# Substitutions at the interface of a nanobody and a bacterial thioredoxin-like protein

The target, from a bacterial thioredoxin-like fold domain-containing protein: MEITLQYFDGCPNWQTVERRLTELISGRPDLTSKRELVATAEQAERIGFRGSPSILVDGVDPFADPNVPVGLACRVYATPAGPAGAPTTPQLREVVLGDA

The starting nanobody: EVQLVESGGGVVQPGGSLRLSCAASGFTISSYDMYWYRQAAGIERELIAAIMIDGDTNYVDSVKGRFTISRDNSENTMYLQMNSLRAEDTGLYYCARFEGRGYGGYYRMEDYASWGQGTLVTVSS

Folding the sequences together gives this model.
Amino acid sequence: MEITLQYFDGCPNWQTVERRLTELISGRPDLTSKRELVATAEQAERIGFRGSPSILVDGVDPFADPNVPVGLACRVYATPAGPAGAPTTPQLREVVLGDA
Amino acid sequence: EVQLVESGGGVVQPGGSLRLSCAASGFTISSYDMYWYRQAAGIERELIAAIMIDGDTNYVDSVKGRFTISRDNSENTMYLQMNSLRAEDTGLYYCARFEGRGYGGYYRMEDYASWGQGTLVTVSS
């Protein structure tokens, strides 16, 4: 299973997601992660990037919402505490490790 | 009513330090991700630092290692400690809370944020 963290430099909240993912996949050799920089609006349109940070699990965005526009923007997530710039660690665990 | 009041701006020499404050009322700052933006003349506002609900902090590369975002929940106030200031740090500094209408439909975070009036930072020799 490969996890891709897509980001752009103007929205630094990807750093929080990277820290949370690193903790979740620690000691799990079956899980790998990588970062992908999205540098231009043309690239964002081509790959369907819906803002920084975005998380792909084997190429699929488990937080996909068709109402969120494609573009170089700061992405907002629904969390139990309200709108936030990143999913919570439990939300990431659910999409990465599954509901055990 | 949500209000954000920035303060602490001023004139400082290159290499100097300033501490900006963002006093919040009408909401609890620890319940929201909070942000600092800055705006130089003729440029759009740029996000420079974030403090997440859980206390995690994030910075753009241009300020990382020089600026520190923090908050004091008992004072309902967020801070930006700015060290090693450079001429390119000159601008109007805003704190912001994301208004959050849910998770669909937002294209730009700044279109849905509550803002203060800003505090001016001038770095000049």

The site combined a helical stretch of the target, from Pro12 to Arg20, with loops around Asp9, Pro69, Cys74 to Val76, and Pro83 to Gly85. The nanobody's CDR2 lay along the helix, its CDR3 faced the loops, and its CDR1 touched both. Residues are numbered sequentially along each chain, without an antibody numbering scheme. All structures and binding effects here came from computation rather than experiment. Each mutant was built on, and compared with, the best design so far, called the template.

## CDR3 beside target Val76 and Pro83

The first mutant changed binder Phe98, which rested against target Val76 and Pro83, to Leu. Predicted binding was improved. Leu98 kept both partners and added Ala84, while binder Tyr112 reached target Val76, and binder Val60 and Asp61 reached target Asp9. A branched aliphatic side chain probably fitted this nonpolar patch more easily than a rigid ring. This mutant became the template.

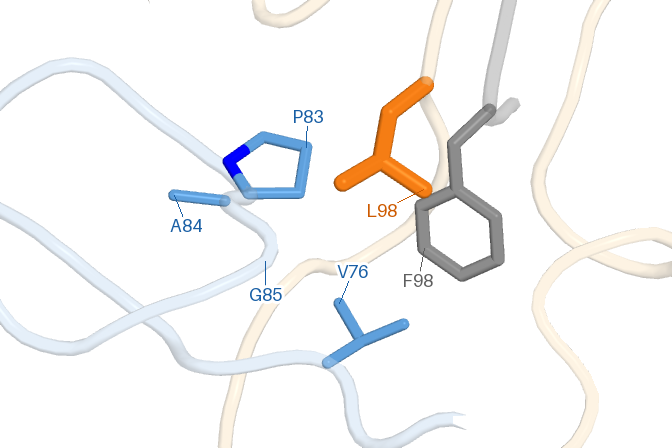
Phe98 to Leu beside target Val76, Pro83, Ala84 and Gly85, with the old side chain gray, the new one orange and target residues blue. Each close-up shows one of several predicted models, with close polar atoms joined by dashes; the text counts only contacts that most of the models share.

Binder Gly102, which only grazed target Ala78, was next replaced by Leu. Computed binding stayed about level, and the template was kept. Leu102 settled against target Val76 and Pro83, but binder Tyr112 lost its contact with Val76, so one nonpolar contact may simply have replaced another.

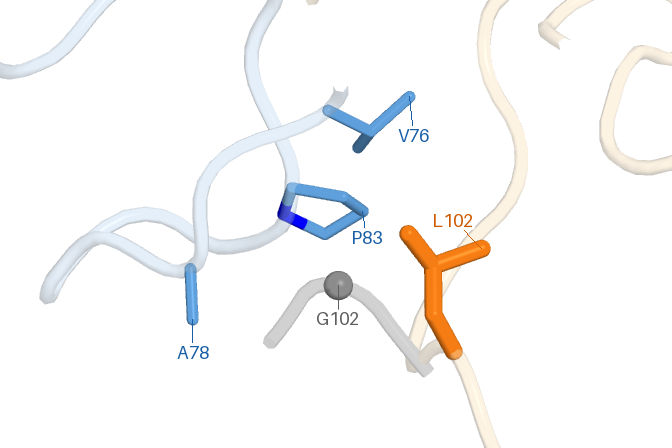
Gly102 to Leu, with target Val76, Ala78 and Pro83.

## The target helix and the surrounding loops

Ala50, in the binder's CDR2, lay in slight contact with target Asn13 and was changed to Val. The substitution was predicted to destabilize the complex. Val50 made no closer contact, and the hydrogen bonds from binder Tyr35 to target Asn13 and from binder Asp56 to target Thr16 disappeared, as did the contact of binder Val60 with target Asp9. The extra bulk may have nudged neighboring residues out of position.

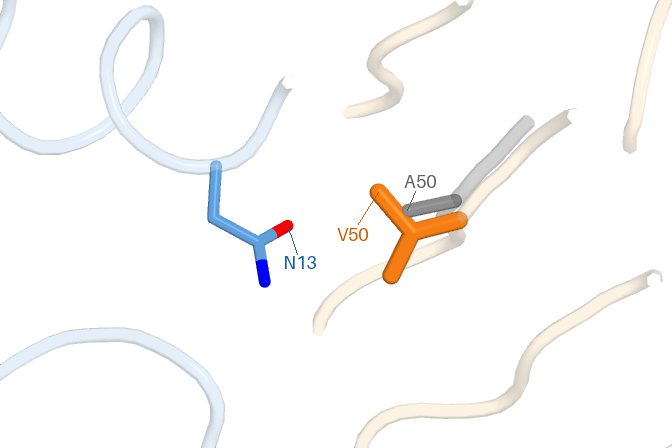
Ala50 to Val, with target Asn13.

Another mutant combined Tyr59 to Asp, Gly102 to Trp and Tyr107 to Glu. In the template, the backbone of Tyr59 hydrogen-bonded to target Gln15, Gly102 brushed Ala78, and Tyr107 lay against Val68 and Pro69. Predicted binding was essentially unchanged. Asp59 kept the backbone bond, which needs no particular side chain, while Trp102 and Glu107 found no lasting partner. The Tyr107 contacts therefore seemed dispensable, although opposing effects could have cancelled.

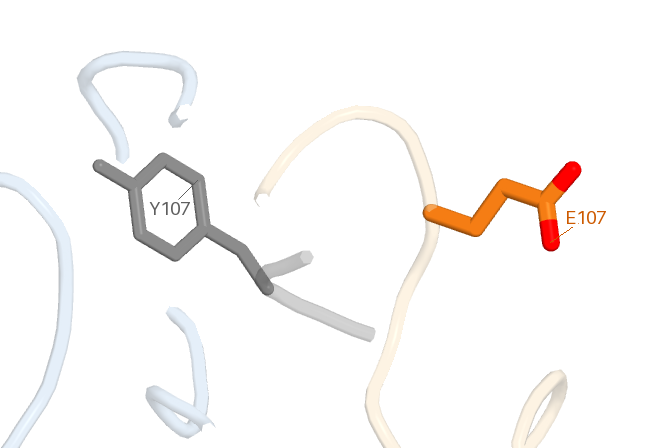
Tyr107 to Glu, with the old binder laid onto the new pose and no target residue near enough to draw.

Asp33 to Trp, Gly104 to Phe and Met109 to Asn were then made together. Binder Asp33 had hydrogen-bonded to the backbone of target Gly85, Met109 had covered target Cys74 and Val76, and Gly104 had no regular contact. The predicted effect was strongly negative, and the complex could not be modelled reliably. Crowding by the large indole or the loss of a nonpolar side chain at 109 could each have contributed, but their effects could not be separated.

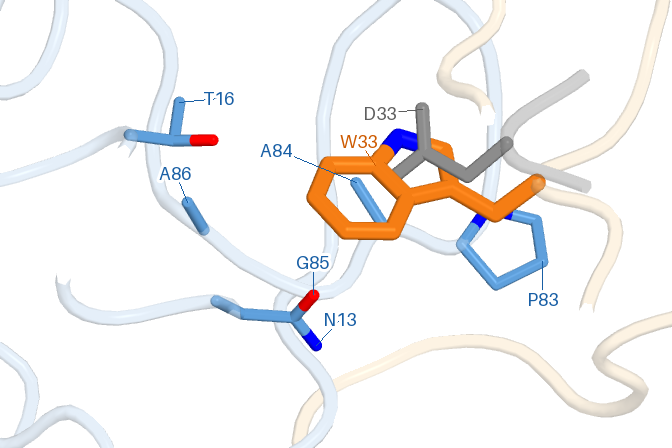
Asp33 to Trp, with target Asn13, Thr16 and Pro83 through Ala86.

The next mutant carried Tyr35 to Leu, Asn58 to Tyr and Tyr106 to Trp. Binder Tyr35 had hydrogen-bonded to target Asn13, and Tyr106 had no steady partner. Asn58 had sat against target Pro12 and Gln15 while hydrogen-bonding to Asn13, Thr16 and Arg19. Computed binding went down sharply, leaving no trustworthy arrangement of the two chains. A bulky ring in place of the closely surrounded amide at 58 was a plausible cause, though it was not tested alone.

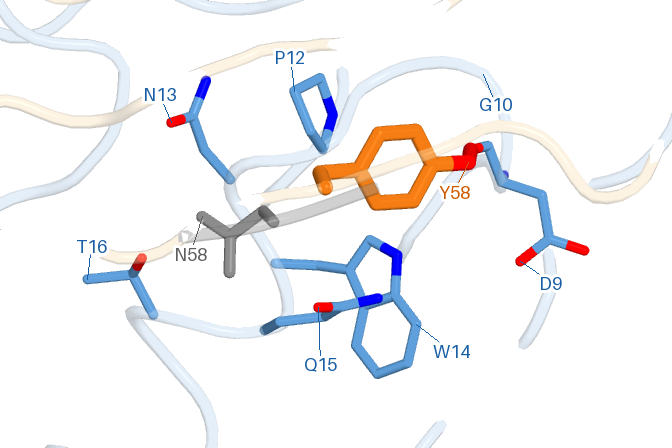
Asn58 to Tyr, with target Asp9, Gly10 and Pro12 through Thr16.

Binder Tyr35, the hydrogen-bond partner of target Asn13, was then changed by itself to Asn. The predicted effect was roughly neutral. The shorter side chain no longer reached the target, and binder Val60 and Asp61 let go of target Asp9, while binder Asn58 packed more closely on Asn13. The tyrosine's hydrogen bond apparently mattered little, perhaps because Asn58 still engaged the same residue.

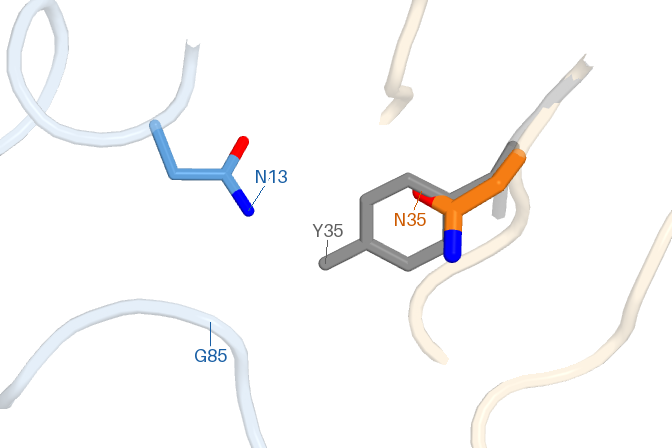
Tyr35 to Asn, with target Asn13 and Gly85.

Asn58 to Pro came together with Leu98 to Phe and Gly102 to Ser. These replaced the binder's amide on the target helix, its leucine against Val76, Pro83 and Ala84, and its glycine near Ala78. The combination was computed to be highly unfavorable and gave no dependable model of the complex. Proline cannot make the amide's hydrogen bonds and restricts the backbone, and Phe98 reversed an earlier gain, so there may have been several causes.

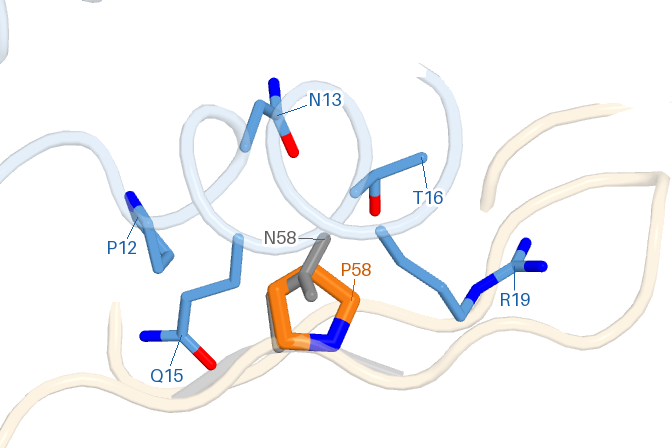
Asn58 to Pro, with target Pro12, Asn13, Gln15, Thr16 and Arg19.

A single substitution, Asp33 to Ala, removed the binder carboxylate that bonded to the backbone of target Gly85. Predicted binding was reduced. Ala33 made no lasting contact, binder Met52 also left Gly85, and binder Tyr35 lost its bond to Asn13. New contacts with target Cys74 and Asn67 did not compensate. A carboxylate is a good acceptor for a backbone NH, and this one probably helped seat the target loop against the nanobody.

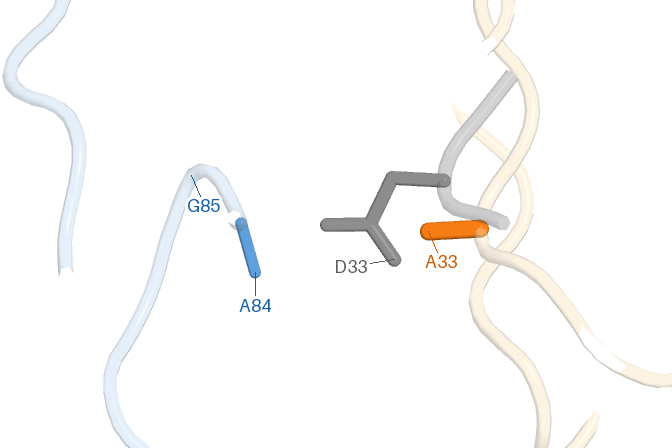
Asp33 to Ala, with target Ala84 and Gly85.

Binder Asn58, with its hydrogen bonds to target Asn13, Thr16 and Arg19, was next shortened to Ser. This was predicted to destabilize the complex severely. Ser58 retained most of the contacts and even bonded to the backbone of target Pro12, but the bond to Asn13 was gone, as were contacts of other binder residues with Asp9 and Gly85. The amide's reach and its paired donor and acceptor may have set the binder's position on the helix, although the contacts only partly explained so large a loss.

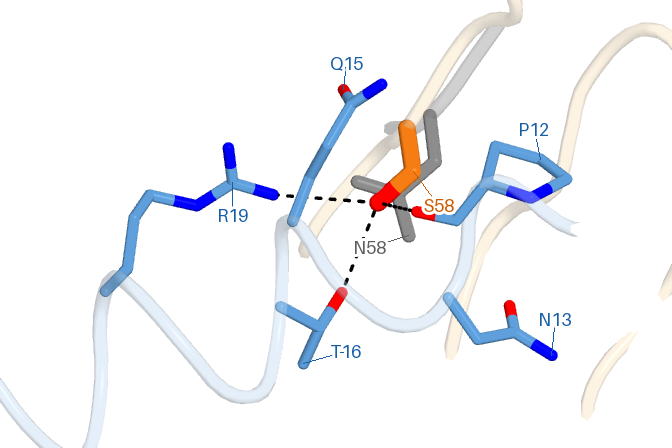
Asn58 to Ser, with target Pro12, Asn13, Gln15, Thr16 and Arg19.

## In and around the Cys74, Val76 and Pro83 patch

Ile53 to Thr, Arg101 to Val and Ala113 to Leu were introduced into the template, which still differed from the start only by Leu98. None of the three old residues had a persistent target contact. Computed binding went up. Val101 lightly touched target Pro83, Thr53 and Leu113 had no steady partners, and binder Tyr112 lost target Val76. These contacts did not explain the gain. An effect on loop shape was possible, but no single substitution could be credited. All three were carried forward in the new template.

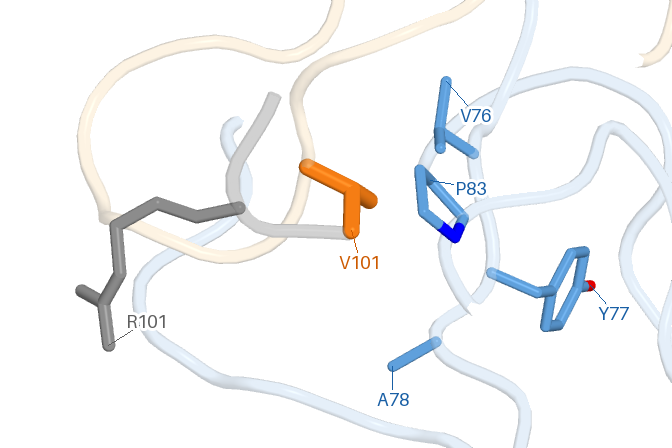
Arg101 to Val, with target Val76, Tyr77, Ala78 and Pro83.

On this template, binder Leu98, nestled against target Val76, Pro83 and Ala84, was changed back to Phe. The predicted effect was large and negative. The ring touched Pro83 and Ala84 but not Val76, which binder Tyr112 picked up, and binder Met52 lost target Gly85. As in the first mutant, leucine appeared to match the shape of this patch better than the larger aromatic residue.

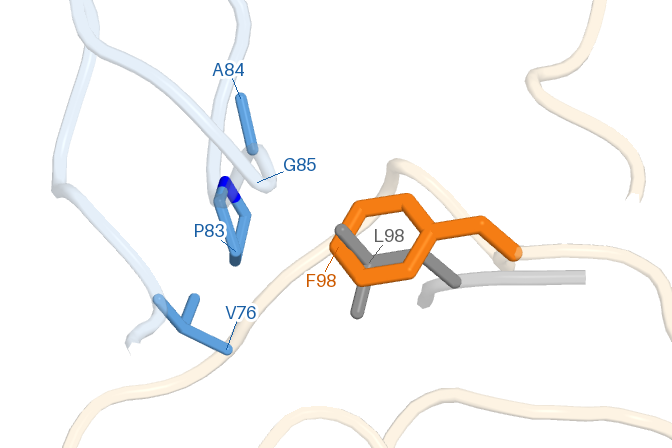
Leu98 to Phe, with target Val76, Pro83, Ala84 and Gly85.

The following mutant joined Asp54 to Glu, Val101 to Tyr and Met109 to Leu. Binder Asp54 had formed a salt bridge with target Arg20, and Val101 had skimmed Pro83. Met109 had lain on Cys74 and Val76, with a main-chain hydrogen bond to Cys74. Predicted binding hardly moved, so the template stayed. Each new residue kept its predecessor's contacts, probably because charge at 54 and nonpolar character at 109 were conserved. Target Val76 gained a backbone bond with binder Tyr107 and lost its contact with Leu98.

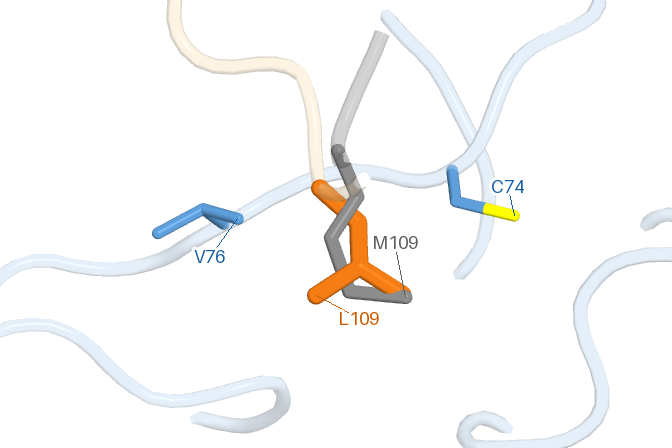
Met109 to Leu, with target Cys74 and Val76.

Asp54 to Trp, Leu98 to Tyr and Tyr107 to Ile replaced the binder's partners for target Arg20, for the patch of Val76, Pro83 and Ala84, and for Pro69, respectively. Predicted binding was greatly reduced, and no credible bound structure emerged. Tryptophan cannot form the salt bridge, and tyrosine put a ring back at 98, where phenylalanine had been unfavorable. Either could have contributed.

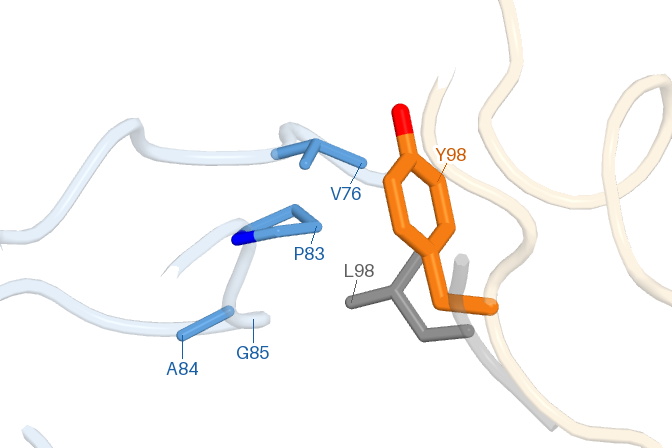
Leu98 to Tyr, with the mutant laid onto the template's pose beside target Val76, Pro83, Ala84 and Gly85.

## CDR3 along the target loops from Asn67 to Pro83

Gly100 to Met, Val101 to Phe and Gly105 to Tyr enlarged three CDR3 residues. The first two had been in glancing contact with target Pro83, and the third with Asn67. The set was computed to be about neutral. Met100 and Tyr105 only brushed the target, Phe101 had no steady contact, and binder Leu98 and Tyr107 lost target Val76 and Pro69, respectively. This rim seemed to accept larger side chains without offering them a pocket.

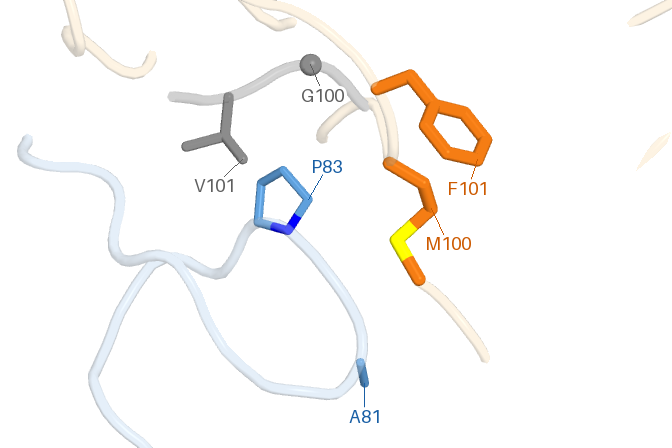
Gly100 to Met and Val101 to Phe near target Ala81 and Pro83, with the old binder laid onto the new pose.

Binder Tyr107, which leaned on target Pro69, was changed to Val. Computed binding remained much the same. Val107 made only faint contacts with target Val68, Cys74, Arg75 and Val76. Together with the earlier mutant containing Glu107, this suggested that the ring's contact with Pro69 contributed little.

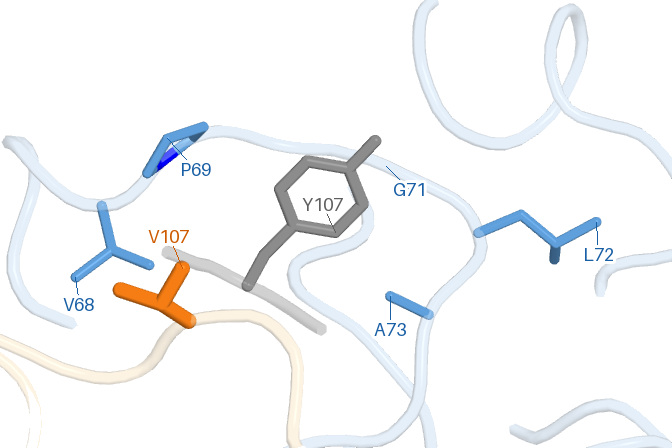
Tyr107 to Val, with target Val68, Pro69, Gly71, Leu72 and Ala73.

Leu98 to Gly was combined with Gly100 to Gln and Tyr106 to Trp. Binder Leu98 had sat against target Val76, Pro83 and Ala84, whereas Gly100 had just reached Pro83, and Tyr106 had grazed Val68 and Pro69. Computed binding fell steeply. Trp106 packed against Val68 and Gln100 skimmed Ala81 through Pro83, but Gly98 had no lasting contact. Binder Asp33 and Met52 also lost target Gly85, and Met109 lost its backbone bond to Cys74. Removing the leucine probably left a gap that loosened its surroundings, though the other substitutions may have played a part.

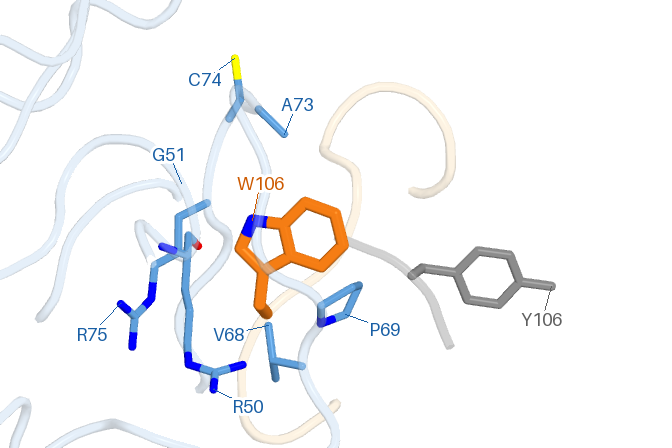
Tyr106 to Trp near target Val68, Pro69, Ala73, Cys74 and Arg75, with the old binder laid onto the new pose.

## The whole interface

The best design of the series carried Ile53 to Thr, Phe98 to Leu, Arg101 to Val and Ala113 to Leu. Its predicted binding was greatly improved over the start, and its interface was modelled with confidence.

Its sequence: EVQLVESGGGVVQPGGSLRLSCAASGFTISSYDMYWYRQAAGIERELIAAIMTDGDTNYVDSVKGRFTISRDNSENTMYLQMNSLRAEDTGLYYCARLEGVGYGGYYRMEDYLSWGQGTLVTVSS

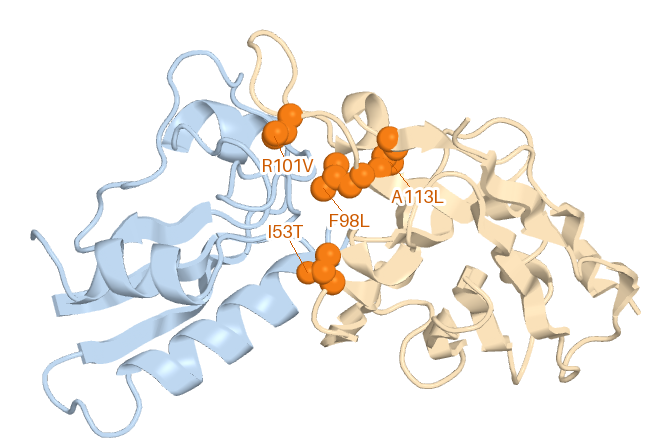
The final complex, with the target pale blue, the binder pale orange and the side chains that differ from the start as orange spheres.

The predictions favored a binder that met the target helix with polar groups and the patch around Val76 with aliphatic ones. Asn58 and Leu98 were the most sensitive binder positions. Even serine was a poor replacement for the amide at 58. Leucine was preferred to phenylalanine at 98, and mutants that included tyrosine or glycine there fared badly. The predictions also favored Asp33 against the backbone of target Gly85, and the small Ala50 over valine.

Evidence from combined substitutions was weaker, but it was consistent with an acidic residue at 54 facing target Arg20 and with Met or Leu at 109 over target Cys74 and Val76. Thr53, Val101 and Leu113 were favored as a set. Binder Asp56 paired with target Arg19 but was never varied.

Binder positions 35, 102 and 107 tolerated single substitutions without predicted gain, and added bulk along the CDR3 rim brought no clear benefit. Above all, the predictions argued against replacing Asn58, putting a ring at 98, removing the carboxylate at 33 or crowding position 50.